The target is an SGNH/GDSL hydrolase family protein from Chitinophagales. Its binding site is made mostly of loops, with some helical residues, and the binder is a nanobody (VHH).

Target sequence: MIRLPLIICLGLSIFHQAFSQNMQKKNYTYLALGDSYTIGESLPLQDNFPNQTVQLLKDAGFYVEQPTIVAKTGWTGEELQWGIGNRVQQKAQYDIVSLLIGVNNQYRGGDLEEYAKQFEELVQKAVQFAGNKATHVYVLSIPDWGATPYAEGKDRATIAKEIDGFNQVNKTLSEKWKVNYINITPGSRQVAVDQSLIAADGLHPSAKEYKRWAEKLATAIQQQFH

Starting nanobody sequence: QGQLVESGGGLVQPGGSLRLSCADAGSIIGLYIMGWYRQAPGKERELVARILPSGDTNYADFVKGRFTISRDNAKSTLYLQMNSLKPEDTAMYYCAKAERREMFTPTVYWGQGTRVTVSA

At the outset, the nanobody's CDR2 loop lies against target P149, E152 and Q195, while its CDR3 loop covers a patch that includes target Y150, D201 and L203. Residues are numbered sequentially along each chain, not by an antibody scheme.

Each step makes one change to the parent sequence, meaning the best design so far. Every structure, and every gain, loss or neutral result, is a computed estimate rather than a measurement.

## Step 1: D56→S

What happens when D56 in the binder's CDR2 becomes serine?

Prediction: Modelled affinity stays about the same, and the parent sequence keeps D56. The aspartate sits close to target E152, another negative charge, whereas the neutral serine only grazes it. Removing the like charge brings no clear gain, which suggests that this repulsion costs little.

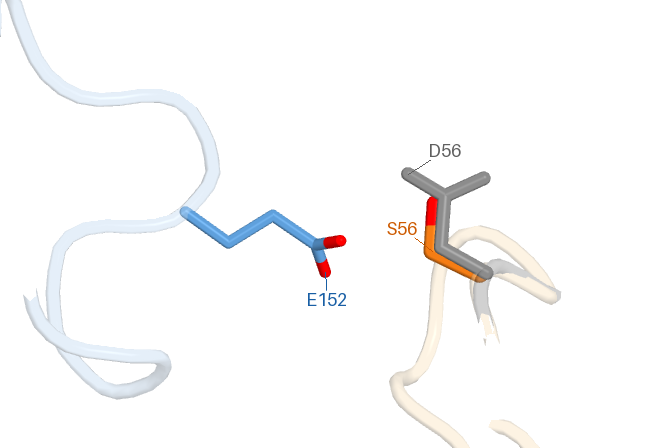
D56→S beside target E152, with the old side chain in gray, the new one in orange and the target in blue. The close-ups each come from a single predicted structure, whose polar contacts are dashed; the text follows the consensus of the predictions, so the two can differ.

## Step 2: L52→Y

How does tyrosine fare in place of L52, also in CDR2?

Prediction: Computed affinity decreases, so L52 stays. Leucine rests against target P149 and E152. The tyrosine variant cannot be placed reliably, leaving its contacts unknown, but the larger ring may be hard to fit here.

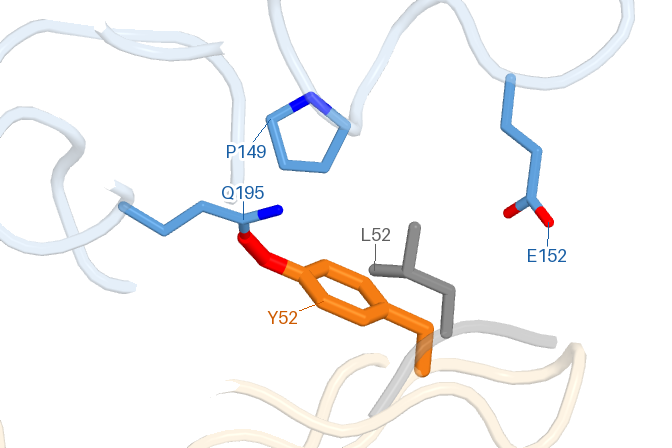
L52→Y with target P149, E152 and Q195.

## Step 3: I33→F

What if I33 in the binder's CDR1 becomes phenylalanine?

Prediction: The predicted effect is negative, and the change is dropped. Isoleucine makes a nonpolar contact with target P149. Aromatic rings often pack well on proline, but this variant has no dependable bound structure. Crowding is one possible cause.

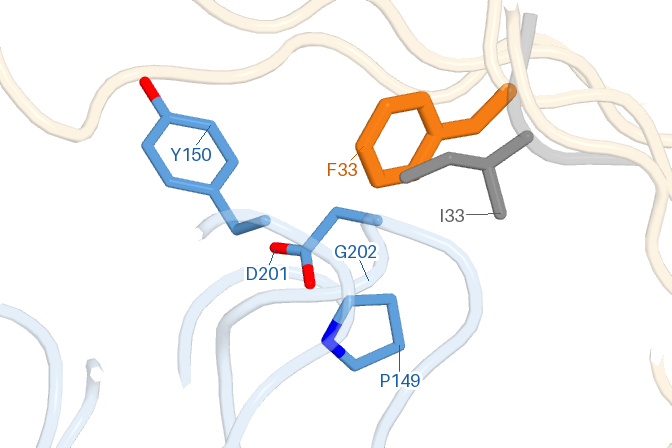
I33→F with target P149, Y150, D201 and G202.

## Step 4: N58→Y

What does replacing N58 in CDR2 with tyrosine do?

Prediction: Modelled affinity increases, and Y58 enters the parent sequence. Asparagine lies against target Q195. Tyrosine keeps that contact and also reaches target D194, packing against it and forming a hydrogen bond. A broad ring tipped with a hydroxyl seems well suited to covering this polar stretch.

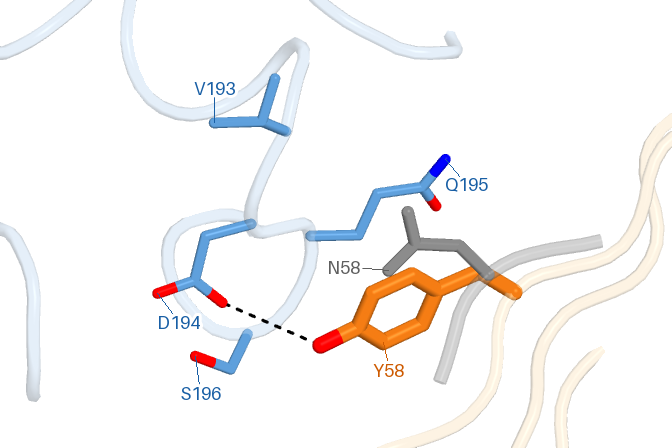
N58→Y with target V193, D194, Q195 and S196.

## Step 5: M103→G

How does the design respond to glycine in place of M103 in CDR3?

Prediction: The predicted effect is positive, so G103 is carried forward with Y58. Methionine makes only glancing contact with target Y107, while glycine hydrogen-bonds to it through the backbone. With no side chain and greater backbone freedom, glycine probably lets the loop settle closer to the target.

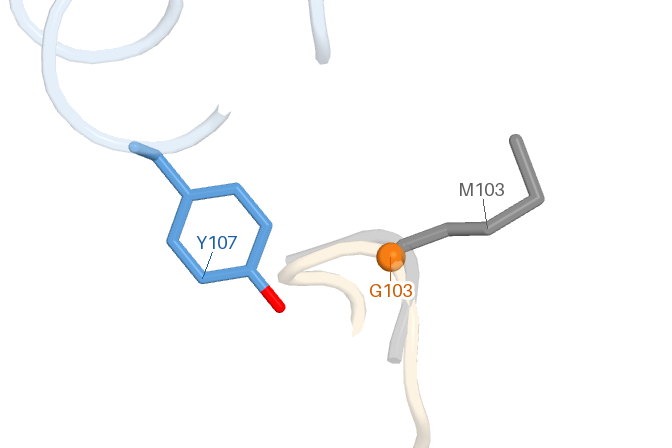
M103→G with target Y107.

## Step 6: L52→Y

With Y58 and G103 in the binder, what does L52→Y do now?

Prediction: Computed affinity decreases sharply, and leucine is retained. Once again, a residue that fits against target P149 and E152 gives way to one with no reliable placement. The two intervening changes do not appear to have made room for the ring.

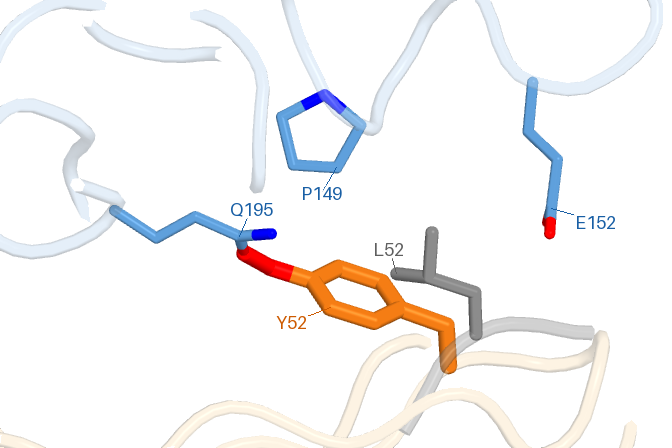
L52→Y in the updated parent sequence, with target P149, E152 and Q195.

## Step 7: A98→Y

What follows from changing A98 in CDR3 to tyrosine?

Prediction: The predicted effect is strongly negative, so A98 remains. Alanine's methyl group sits against target D201. The tyrosine variant yields no trustworthy bound arrangement, plausibly because a space that suits a methyl group cannot hold an aromatic ring.

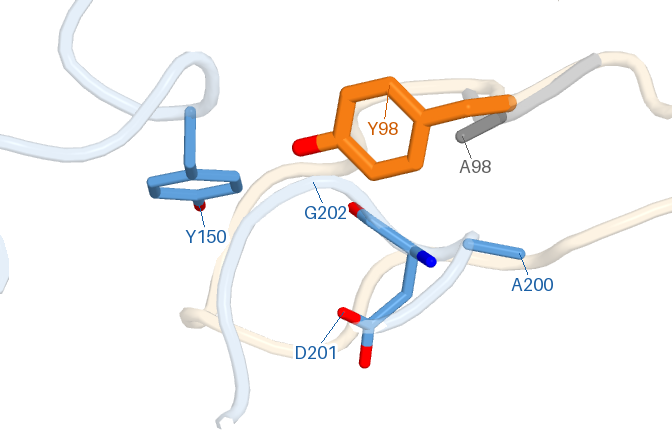
A98→Y with target Y150, A200, D201 and G202.

## Step 8: Y58→Q

How does glutamine compare with tyrosine at binder position 58?

Prediction: There is a large decrease in predicted affinity, and Y58 is kept. Glutamine touches target Q195 and hydrogen-bonds to it, but gives up both the packing and the hydrogen bond with target D194. Both amides, asparagine and glutamine, rank below tyrosine, suggesting that the ring's reach and surface matter more than simply having a hydrogen bond.

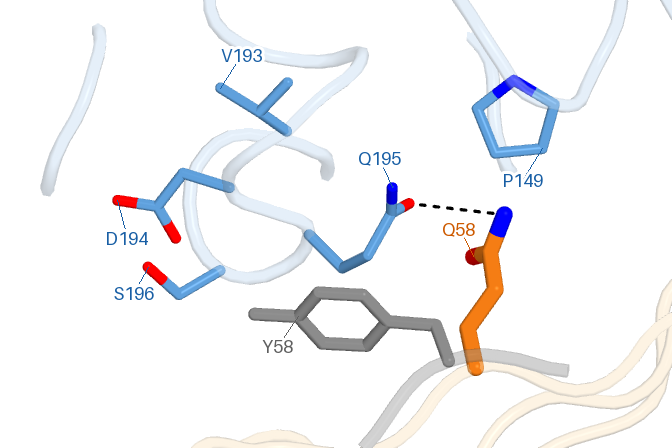
Y58→Q with target P149, V193, D194, Q195 and S196.

## Step 9: P106→H

What is the effect of histidine in place of P106 in CDR3?

Prediction: Modelled affinity decreases, leaving the parent sequence as it is. Histidine meets the same target residues as proline: Y150, D201 and L203. Elsewhere in the loop, however, binder R100 loses its hydrogen bond to the backbone of target E152, and the backbone of binder R101 loses its bond to target Y150. The bulkier residue may be displacing the loop without adding anything in return.

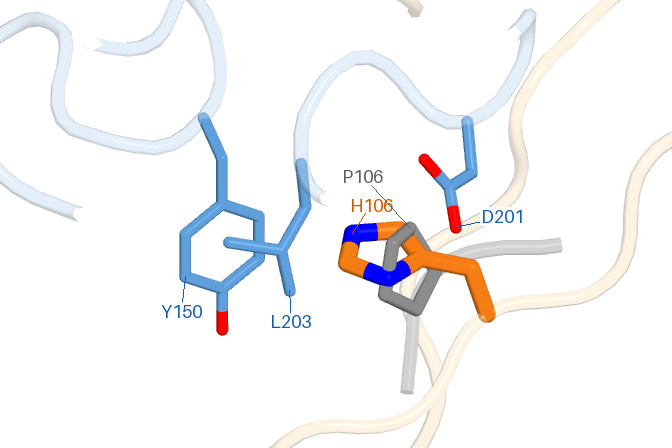
P106→H with target Y150, D201 and L203.

## Step 10: R100→H

What happens when R100 in CDR3 becomes histidine?

Prediction: The predicted effect is positive, and H100 joins the parent sequence. Arginine lies against target Y150 and hydrogen-bonds to the backbone of Y150 and E152. Histidine keeps the Y150 packing, adds packing with target D201 and L203, and hydrogen-bonds to the D201 backbone.

Its neighbours adjust too. Binder P106 leaves target Y150 and gains contact with target E41 and H204, while binder R101 and G103 lose their backbone hydrogen bonds to target Y150 and Y107, respectively. The closer fit of a compact side chain may outweigh those losses.

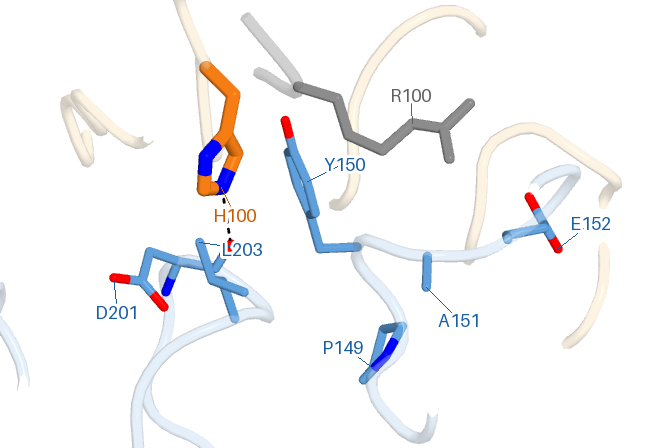
R100→H with target P149, Y150, A151, E152, D201 and L203.

## Step 11: P106→S

With H100 in place, how does serine fare at binder position 106?

Prediction: Computed affinity increases, and S106 is carried forward. Proline in this parent sequence packs against target E41, D201 and H204. Serine stays against D201, hydrogen-bonds to it, and makes a backbone hydrogen bond to E41. Unlike proline, serine has a hydroxyl and a backbone NH to offer, which probably suits these acidic residues.

The gain comes even though binder Y58 loses its hydrogen bond to target D194 and binder H100 loses its packing with target D201 and L203.

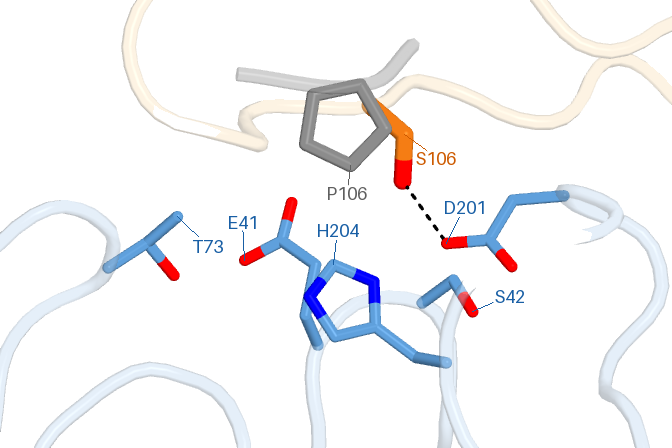
P106→S with target E41, S42, T73, D201 and H204.

## Step 12: L52→V

What if L52 in CDR2 is shortened to valine?

Prediction: The predicted effect is neutral, so leucine stays. Valine still touches target E152 but no longer reaches P149, and binder R50 loses its hydrogen bond to the backbone of target Q195. A smaller aliphatic residue seems tolerated, though the contacts do not explain why these losses cost so little.

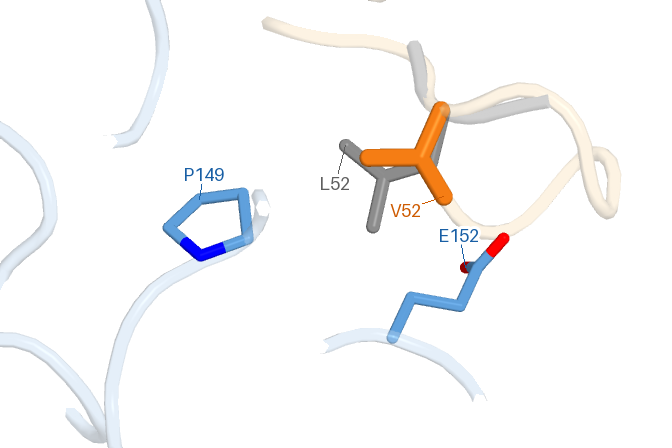
L52→V with target P149 and E152.

## Step 13: L52→W

What does tryptophan do at the same binder position?

Prediction: Modelled affinity decreases greatly, and the change is set aside. Tryptophan keeps leucine's contacts with target P149 and E152, reaches Q195, and hydrogen-bonds to the P149 backbone. Yet binder R50 loses its bond to the backbone of target Q195, and binder S54 loses its backbone bond to target E152.

Valine also gives up that R50 bond with little effect, so this loss alone is an unlikely cause. Taken with the tyrosine results, the outcome suggests that a large ring disturbs how CDR2 sits.

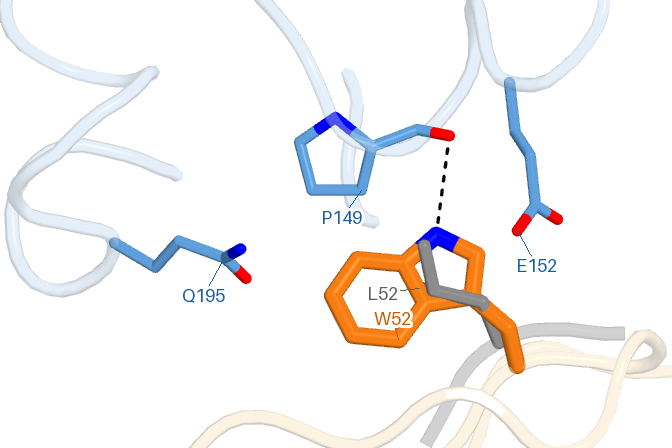
L52→W with target P149, E152 and Q195.

## Step 14: H100→V

How does valine compare with H100 in CDR3?

Prediction: Computed affinity is essentially unchanged, and H100 is retained. Valine keeps the contact with target Y150 and trades histidine's hydrogen bond to the D201 backbone for packing against D201 and L203. Binder Y58 also regains contact with target D194. The added packing may balance the missing bond.

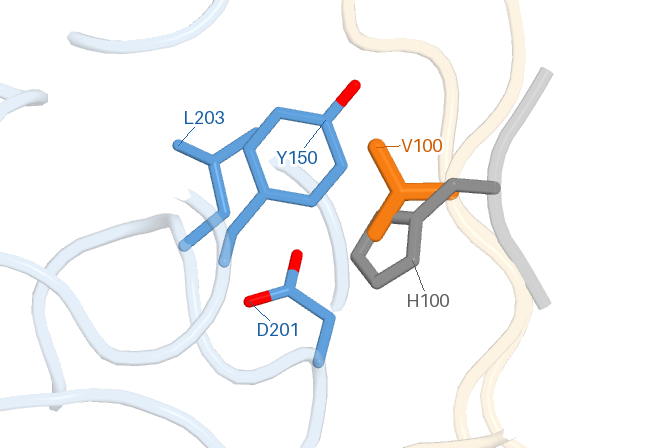
H100→V with target Y150, D201 and L203.

## The resulting design

The highest-ranked variant carries N58→Y, R100→H, M103→G and P106→S. Its predicted affinity is far above that of the starting sequence, and its interface is modelled with confidence.

Final sequence: QGQLVESGGGLVQPGGSLRLSCADAGSIIGLYIMGWYRQAPGKERELVARILPSGDTYYADFVKGRFTISRDNAKSTLYLQMNSLKPEDTAMYYCAKAEHREGFTSTVYWGQGTRVTVSA

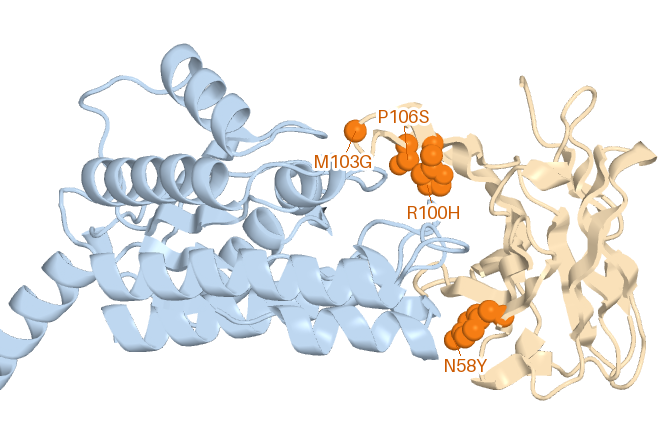
The whole final complex, with the target in pale blue, the binder in pale orange and the side chains that differ from the start as orange spheres.

## What does this target want from a binder?

In CDR3, the predictions favor compact residues: alanine at 98 against target D201, histidine or valine at 100 against target Y150, and serine at 106 to hydrogen-bond with target E41 and D201. They also favor glycine at 103, whose backbone bonds to that of target G74 in the final model. In CDR2, they favor tyrosine at 58 over target Q195, and leucine or valine at 52 beside target E152.

Several untested binder positions also appear to carry the interface. F104 sits among target V103, Y107, W145, Y150 and L203. R50 hydrogen-bonds to target Q195 and A199, and S54 to target E152, while binder Y37, V108 and W110 gather around target A200.

The predictions disfavor the bulkier rings tried at binder positions 33, 52, 98 and 106, as well as amide side chains at 58. Overall, they favor side chains that fit the available space, since extra local contacts can come at the expense of the surrounding loop.